The target is a bacterial DUF2442 domain-containing protein.

Target sequence: MLTEGAVINVVGAEYLHNYMLKVSFSDGAARVIDFGAFLSKSFHPQIRRYLDKSKFITFSVENGDLVWGECDLCFPVADLYENNIC

Starting nanobody, numbered sequentially along the chain: QVQLVESGGGLVQAGGSLRLSCVVSGSISNIQGLGWYRQAPGKQRELVAAILSNGEEVYVDSVKGRFTISKDNAKKTVYLQMNSLKPEDTADYFCNLNRAYSSGSNVWGQGTQVTVSS

Predicted starting complex, target first:
């Protein structure tokens, strides 16, 4: 868990394979995060659409956040940092 | 600083072919993805094809078997070979470079128009 009150931003993301990204943070940390379980467990079609690889790989880093679309899919940075999305 | 310049768009009859080129100026290190998006009037921009840092090529289903992405590292150029073109392929095509380990990771070209007539 991050230190309370810490400000950490996403500074990079790289597709590895399947639904796995290597996410880099402003403190120099990096995490390999598997989004597959989250996407597969969702009942929402607008989230499940990202199981299509051509849509999944359209992620970007914007203003310190990892986003898809206009935050159609996005996660709190702390959840990414602690790998608390699976 | 990275810039992307597309070329090769134009008017073509259905069933025809075009090859788009995108020249990358600047550093091409730390690239997570390099490829092509398209946007038709009134639609959202969608991925067409990309080459990822692991070498994997990704295509939207509607172009599989018809479009081929490739790159020439010596020329810093990515290509989209578009065969068996259909009127629904009509769109503005944009080159895109996404960087790993970099803030403000997306870089876009100005686009090149492809129009497929029946």
């Amino acid at each position: 868990m991050l230190t309370e009150g810490a400000v950490i931003n996403v500074v990079g993301a790289e597709y590895l394979h399947n639904y796995m990204l290597k996410v880099s943070f402003s403190d120099g940390a990096a995490r390999v995060i598997d989004f597959g379980a989250f996407l597969s467990k969702s009942f929402h079609p607008q989230i499940r659409r990202y199981l299509d690889k051509s849509k999944f790989i359209t992620f970007s880093v914007e203003n310190g956040d990892l986003v898809w679309g206009e935050c159609d899919l996005c996660f709190p940075v702390a959840d990414l940092y602690e790998n608390n999305i699976c | 600083q990275v810039q992307l310049v597309e070329s090769g768009g134009g008017l073509v009859q259905a069933g025809g072919s075009l090859r788009l080129s995108c020249v990358v100026s600047g550093s091409i290190s730390n690239i997570q993805g390099l490829g092509w998006y398209r946007q038709a009037p009134g639609k959202q921009r969608e991925l067409v094809a990309a080459i990822l840092s692991n070498g994997e090529e990704v295509y939207v289903d509607s172009v599989k078997g018809r479009f081929t992405i490739s790159k020439d590292n010596a020329k810093k150029t990515v290509y989209l070979q578009m065969n068996s073109l259909k009127p629904e392929d009509t769109a503005d095509y944009f080159c895109n470079l996404n960087r790993a380990y970099s803030s403000g990771s997306n870089v876009w070209g100005q686009g090149t128009q492809v129009t497929v007539s029946s």

Every structure and effect described here comes from computer prediction, not from measurement.

## Design 1: CDR2 and CDR3

Would you expect L52I and N106H to loosen this nanobody's hold on the target? No, the predicted hold is much tighter.

In CDR3, N106 only grazed target S60 and E62, whereas histidine rests against S60 and hydrogen-bonds to the backbone of target T58 and F59. In CDR2, I52 keeps leucine's contact with target Y15 but not with I57. Elsewhere, binder G104 gains a backbone-to-backbone hydrogen bond with target V61, and binder S53 loses its bond to target E14. Histidine's polar ring is a plausible source of the gain, though the changes are not tested separately. Both are carried forward as the baseline, the best design so far.

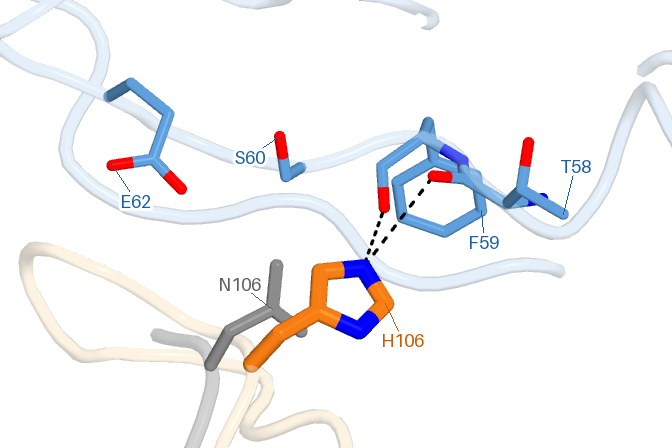
N106H beside target T58, F59, S60 and E62, with the old side chain gray, the new one orange and target residues blue. Each close-up shows one of several predicted models, with close polar atoms joined by dashes; the text follows the consensus of the predictions, so the two can differ.

## Design 2: positions 32 and 104

Is binding impaired by Q32K with G104Y? Yes, it is predicted to be badly impaired.

In the baseline, Q32 in CDR1 hydrogen-bonds to the backbone of target Y15 and touches F59, while G104 pairs with the backbone of target V61. The variant cannot be placed reliably, so its contacts are unknown. Lysine may be a poor substitute for a neutral amide, or tyrosine may crowd the loop. Neither change is kept.

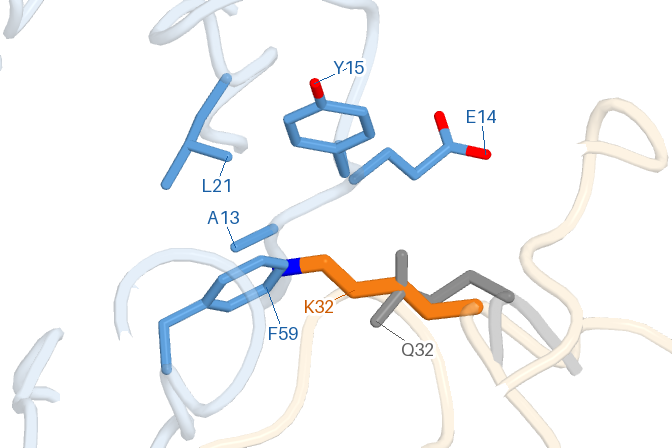
Q32K, laid onto the earlier design's pose, near target A13, E14, Y15 and F59.

## Design 3: positions 98 and 102

Would N98W and S102V in CDR3 disrupt binding? No, predicted binding looks undisturbed.

Tryptophan trades asparagine's hydrogen bond to the backbone of target F59 for contact with I57. Valine, like the serine before it, only brushes target V11. Binder S105 also loses a bond to target V61, and binder Q32 shifts its packing from target F59 to Y15. New hydrophobic contact may offset the lost bonds, but without a gain the baseline stays.

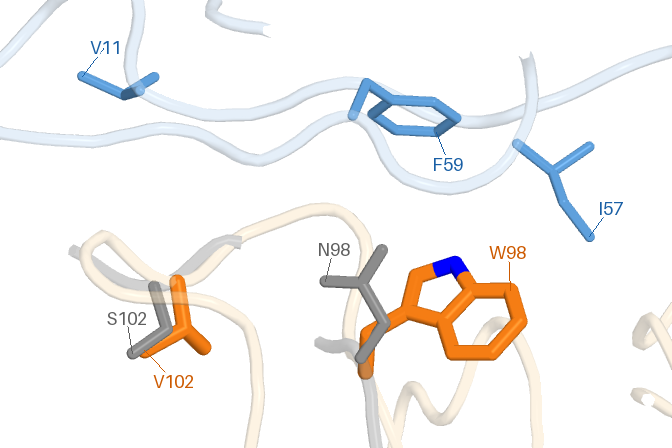
N98W and S102V with target V11, I57 and F59.

## Design 4: positions 98 and 101

Pick the word for binding with N98D and Y101M: stronger or weaker? Much weaker, by prediction.

The changes remove the N98 amide that bonds to target F59 and the Y101 ring that lies against target S24 and hydrogen-bonds to E14. No dependable arrangement of the complex emerges. Aspartate resembles asparagine in shape, but it is negatively charged and cannot donate a hydrogen bond, which may matter beside a backbone carbonyl. Methionine could also contribute, and both are dropped.

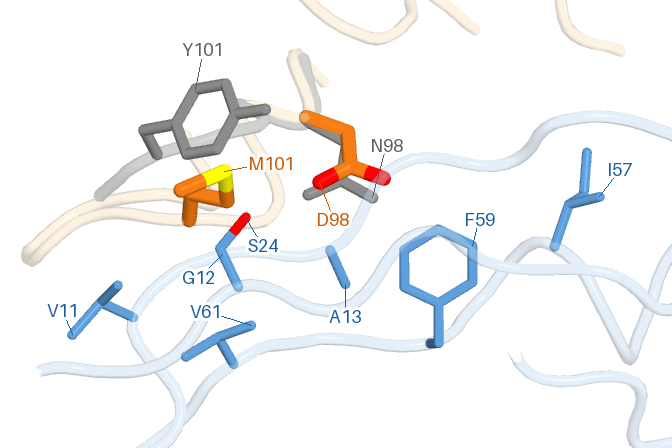
Y101M and N98D, laid onto the earlier design's pose, near target G12, S24, I57 and F59.

## Design 5: positions 98 and 103

Would you expect N98D paired with S103T to loosen the hold? Yes, the modelled hold loosens greatly.

Again the binder's placement is uncertain. S103 only skimmed target V61 and N63, and threonine is a modest substitution, so suspicion falls on aspartate. Since tryptophan at 98 gives up the same bond to target F59 without overall harm, the charge seems a likelier problem than the missing bond. The baseline stands.

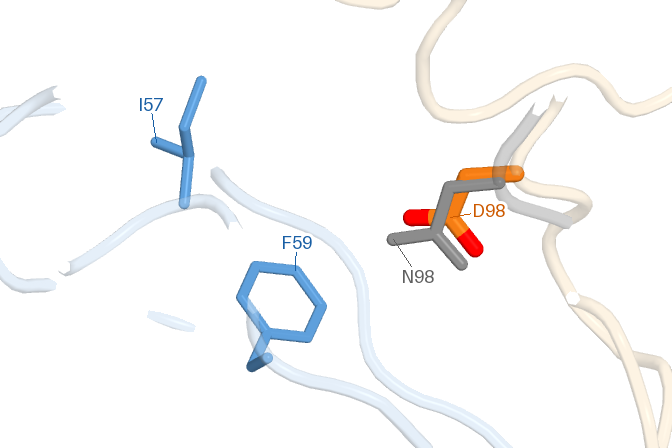
N98D, laid onto the earlier design's pose, beside target I57 and F59.

## Design 6: positions 100 and 101

Is binding impaired by A100I and Y101F? Not at all; it is predicted to be enhanced.

I100 preserves alanine's backbone pairing with target A13 and adds side-chain contact with E14. Phenylalanine gives up tyrosine's hydrogen bond to E14 and its contact with target S24, settling against G12 instead. Binder I52 also reaches target I57. Covering this target strand with hydrophobic side chains may be worth more than the lost bond. The pair joins the baseline.

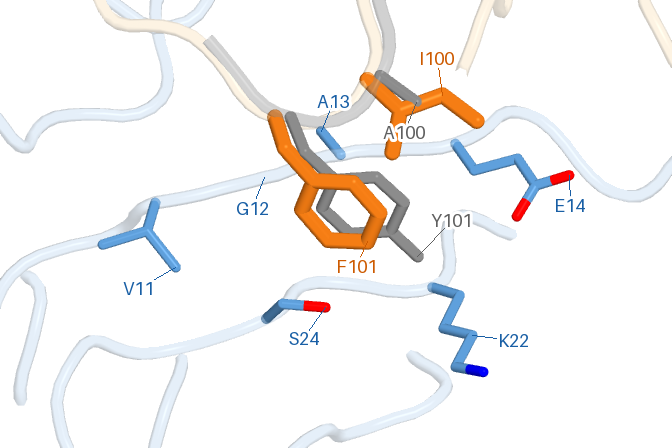
Y101F and A100I along target G12, A13, E14 and S24.

## Design 7: position 32

Would Q32Y disrupt binding? Yes, the prediction is a severe disruption.

Tyrosine lies against target Y15 and F59 and hydrogen-bonds to the backbone of I57, which sounds promising. However, glutamine's bond to the Y15 backbone disappears, and binder I52 loses touch with target I57. This lone change suggests that the site prefers a compact amide able to bond to Y15 over a bulky ring. Glutamine stays.

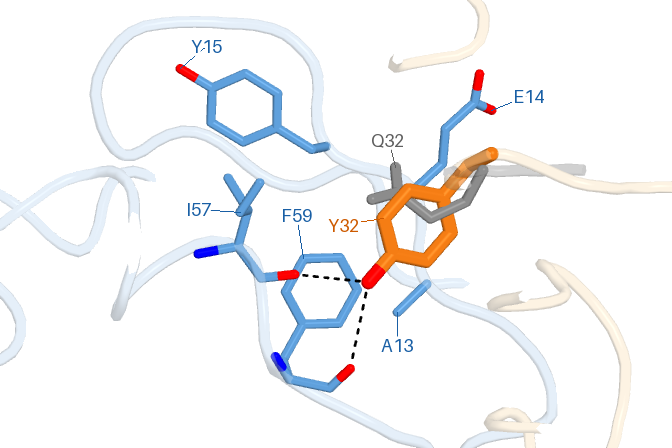
Q32Y among target Y15, I57 and F59.

## Design 8: positions 98 and 105

Is binding with N98D and S105Q stronger or weaker? It is computed to be far weaker.

Baseline S105 hydrogen-bonds to the backbone of target V61 through both its backbone and its hydroxyl, a close fit that longer glutamine might spoil. The variant has no trustworthy placement in which to check this. N98D has now fared poorly with different partners, which implicates it without isolating it. Neither change is retained.

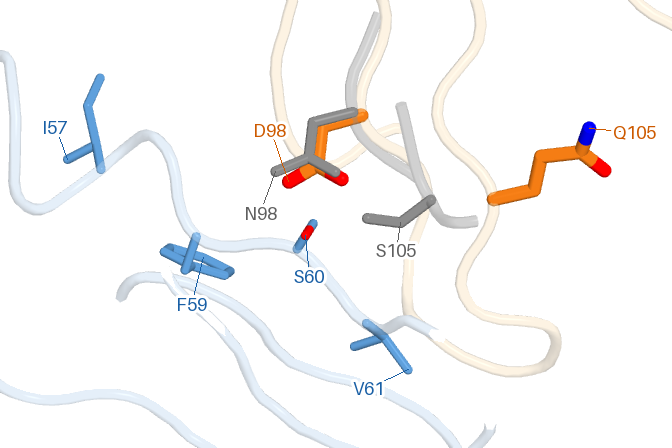
N98D and S105Q, laid onto the earlier design's pose, near target F59, S60 and V61.

## Design 9: positions 102 and 105

Would you expect S102I and S105T to loosen the hold? Yes, it loosens sharply in the prediction.

Position 102 remains at the fringe, with isoleucine just grazing target V11. T105, however, loses serine's hydrogen bonds to target V61 and merely brushes E62. Threonine still has a hydroxyl, but its branch may keep the loop from lying close to the target strand. That is the likelier cause, and the baseline keeps both serines.

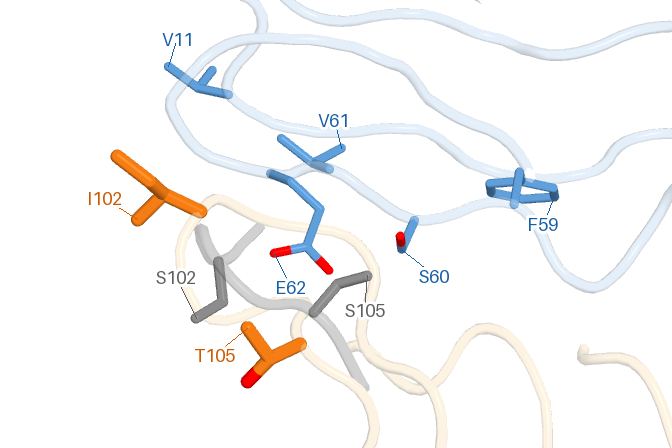
S105T and S102I with target V11, V61 and E62.

## Design 10: position 32

Is binding impaired by Q32N? No, predicted binding improves.

Asparagine keeps glutamine's hydrogen bond to the backbone of target Y15 and its contact with F59, and adds a bond to the backbone of A13. Binder I52 loses contact with target I57, evidently an affordable loss. Shortening the side chain by one carbon appears to position the amide better against the target strand. Q32N enters the baseline.

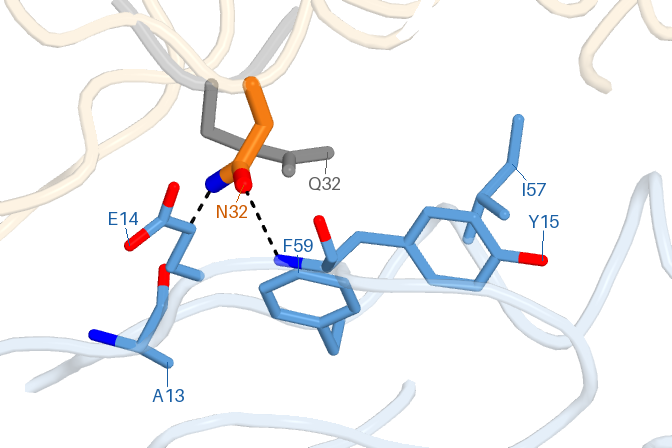
Q32N beside target A13, Y15 and F59.

## Design 11: positions 33 and 103

Would G33R with S103R disrupt binding? Yes, modelled binding suffers heavily.

In CDR1, G33 had no lasting contact, whereas arginine lies against target I57 and T58 and bonds to the backbone of I57 and F59. R103 loses serine's bond to the backbone of target N63. Binder S102 gains contact with target V11, but binder N98, F101 and G104 lose their links to target F59, G12 and V61 respectively. The new contacts seem to come at CDR3's expense, and both changes are discarded.

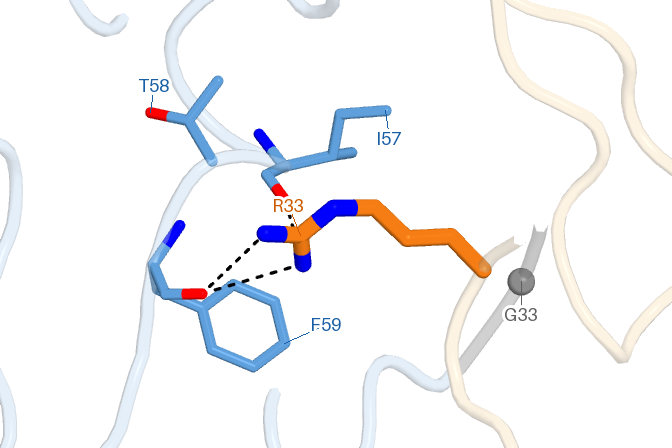
G33R against target I57, T58 and F59.

## Design 12: positions 33 and 104

Stronger or weaker: which describes binding with G33R and G104K? Weaker, by a wide predicted margin.

R33 makes the same contacts, and K104 swaps glycine's backbone pairing with target V61 for a glancing touch. Despite some gains elsewhere, binder N98 again loses target F59, binder N54 loses its bond to the backbone of target L16, and framework Y37 leaves target T58. Arginine is the shared suspect, and the baseline is unchanged.

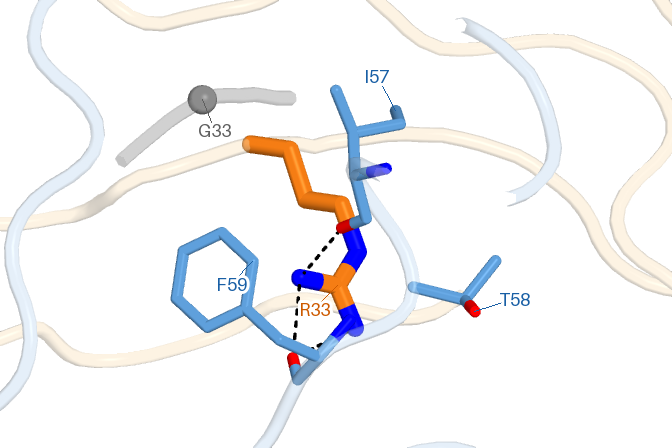
G33R with target I57, T58 and F59.

## Design 13: positions 104 and 105

Would you expect G104K with S105G to loosen the hold? No, the computed hold is about the same.

K104 again gives up the pairing with target V61, but G105 now bonds through its backbone to target S60 and V61. Binder S103 also pairs with the backbone of target N63. Glycine's flexibility may let the loop rebuild its bonding, so the pairing matters, it seems, more than which residue supplies it. Neither change is adopted.

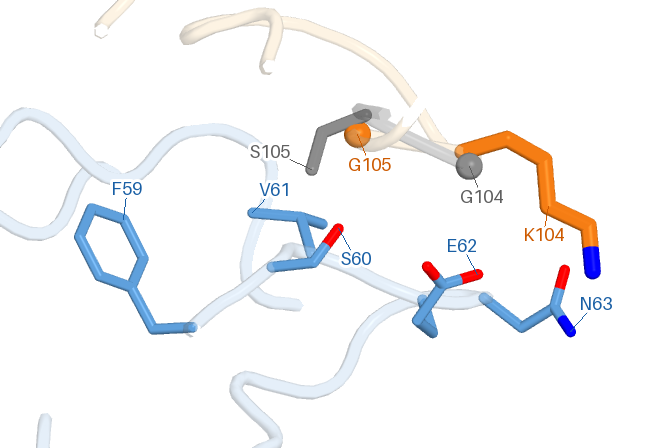
S105G and G104K along target S60, V61, E62 and N63.

## Design 14: position 33

Is binding impaired by G33R alone? Yes, markedly so in the prediction.

Arginine bonds to the backbone of target I57, T58 and F59. Meanwhile binder N98, S105 and H106 lose hydrogen bonds to target F59, V61 and T58 respectively. This design shows that G33R is enough to cause a large drop, probably by competing for backbone groups that CDR3 already uses. Glycine remains.

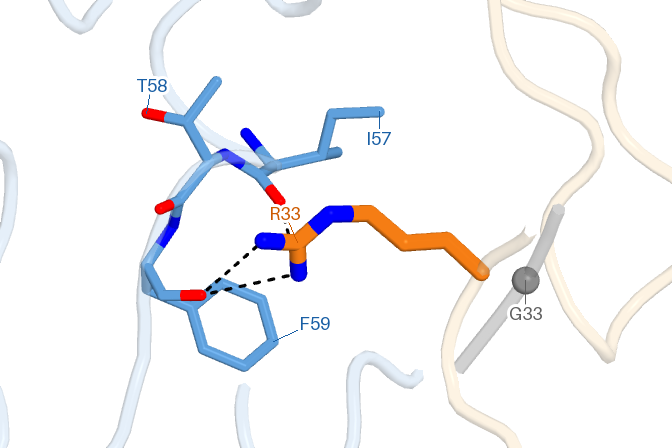
G33R next to target I57, T58 and F59.

## Design 15: positions 32 and 54

Would N32I and N54I disrupt binding? Yes, predicted binding falls steeply.

I32 still touches target F59 but cannot reproduce asparagine's bonds to the backbone of A13 and Y15. In CDR2, I54 exchanges a bond to the backbone of target L16 for contact with Y15. Hydrophobic side chains probably leave these polar backbone groups without partners, though the blame cannot be divided. Both asparagines stay.

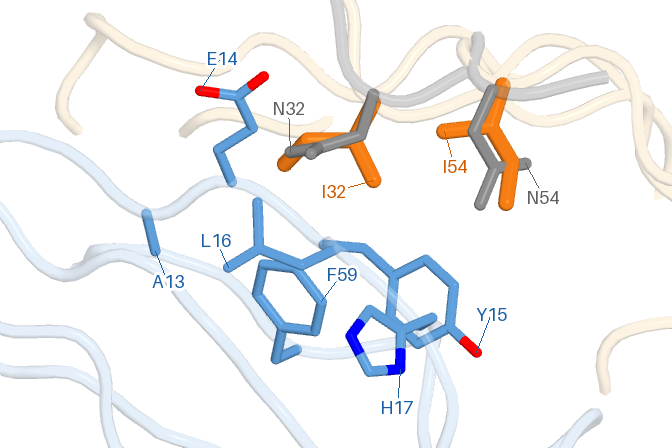
N32I and N54I near target A13, Y15, L16 and F59.

## Design 16: positions 101 and 103

Pick the word for binding with F101Y and S103R: stronger or weaker? Neither; the predictions are about equal.

Tyrosine sits against target G12 just as phenylalanine does, suggesting that either ring serves. R103 loses serine's bond to target N63 and only skims V61, E62 and N63, so that bond appears dispensable. The baseline is retained.

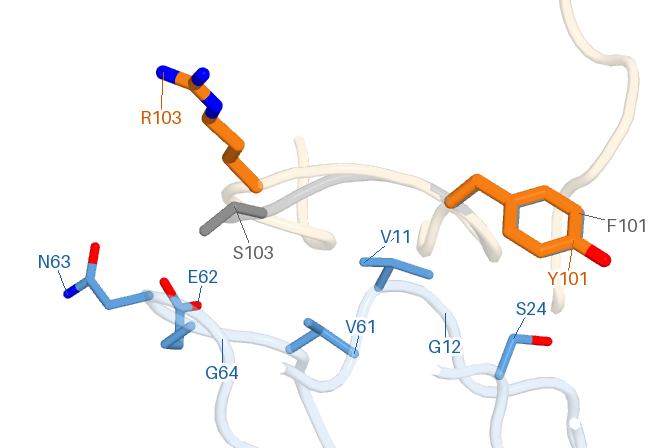
F101Y and S103R with target G12, V61, E62 and N63.

## What this target wants

The best design overall is design 10, which carries Q32N, L52I, A100I, Y101F and N106H. It is predicted to bind far better than the starting nanobody, with a confidently modelled interface.

Its sequence: QVQLVESGGGLVQAGGSLRLSCVVSGSISNINGLGWYRQAPGKQRELVAAIISNGEEVYVDSVKGRFTISKDNAKKTVYLQMNSLKPEDTADYFCNLNRIFSSGSHVWGQGTQVTVSS

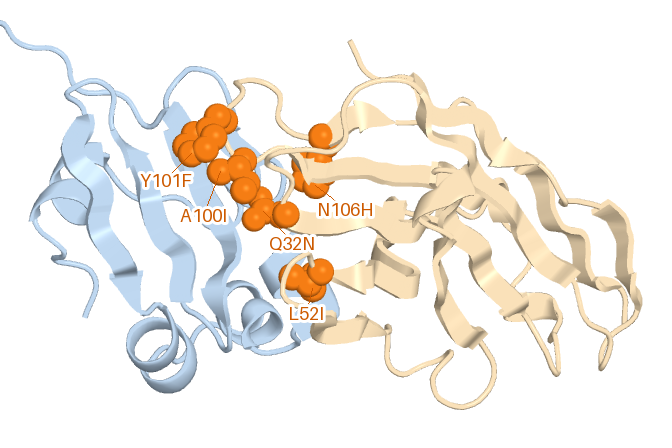
The final complex, with the target pale blue, the binder pale orange and side chains that differ from the start as orange spheres.

The predictions favor a binder that hydrogen-bonds to the target's backbone along A13 to L16 and T58 to V61. On the first stretch, they favor a short amide at binder position 32, with N54 bonding to target L16 and I100 pairing with target A13. On the second, the favored arrangement has neutral N98, a small unbranched residue at 105 and histidine at 106, with the backbone of 104 or 105 pairing with target V61.

Hydrophobic contact surrounds these bonds: binder I100 against target E14, an aromatic ring at 101 over target G12, and I52 against target Y15. Binder Y37, L47 and V58, never varied here, cover the target's helical residues K53, S54, I57 and T58, and binder E56 forms a salt bridge with target K53. Binder positions 102 and 103 look more forgiving.

The predictions argue most directly against arginine at binder position 33 and tyrosine at 32. From paired changes, they also disfavor aspartate at 98, threonine or glutamine at 105, and replacing the amides at 32 and 54 with isoleucine. In these models, a new contact is seldom worth having if it displaces existing bonds to the target's backbone.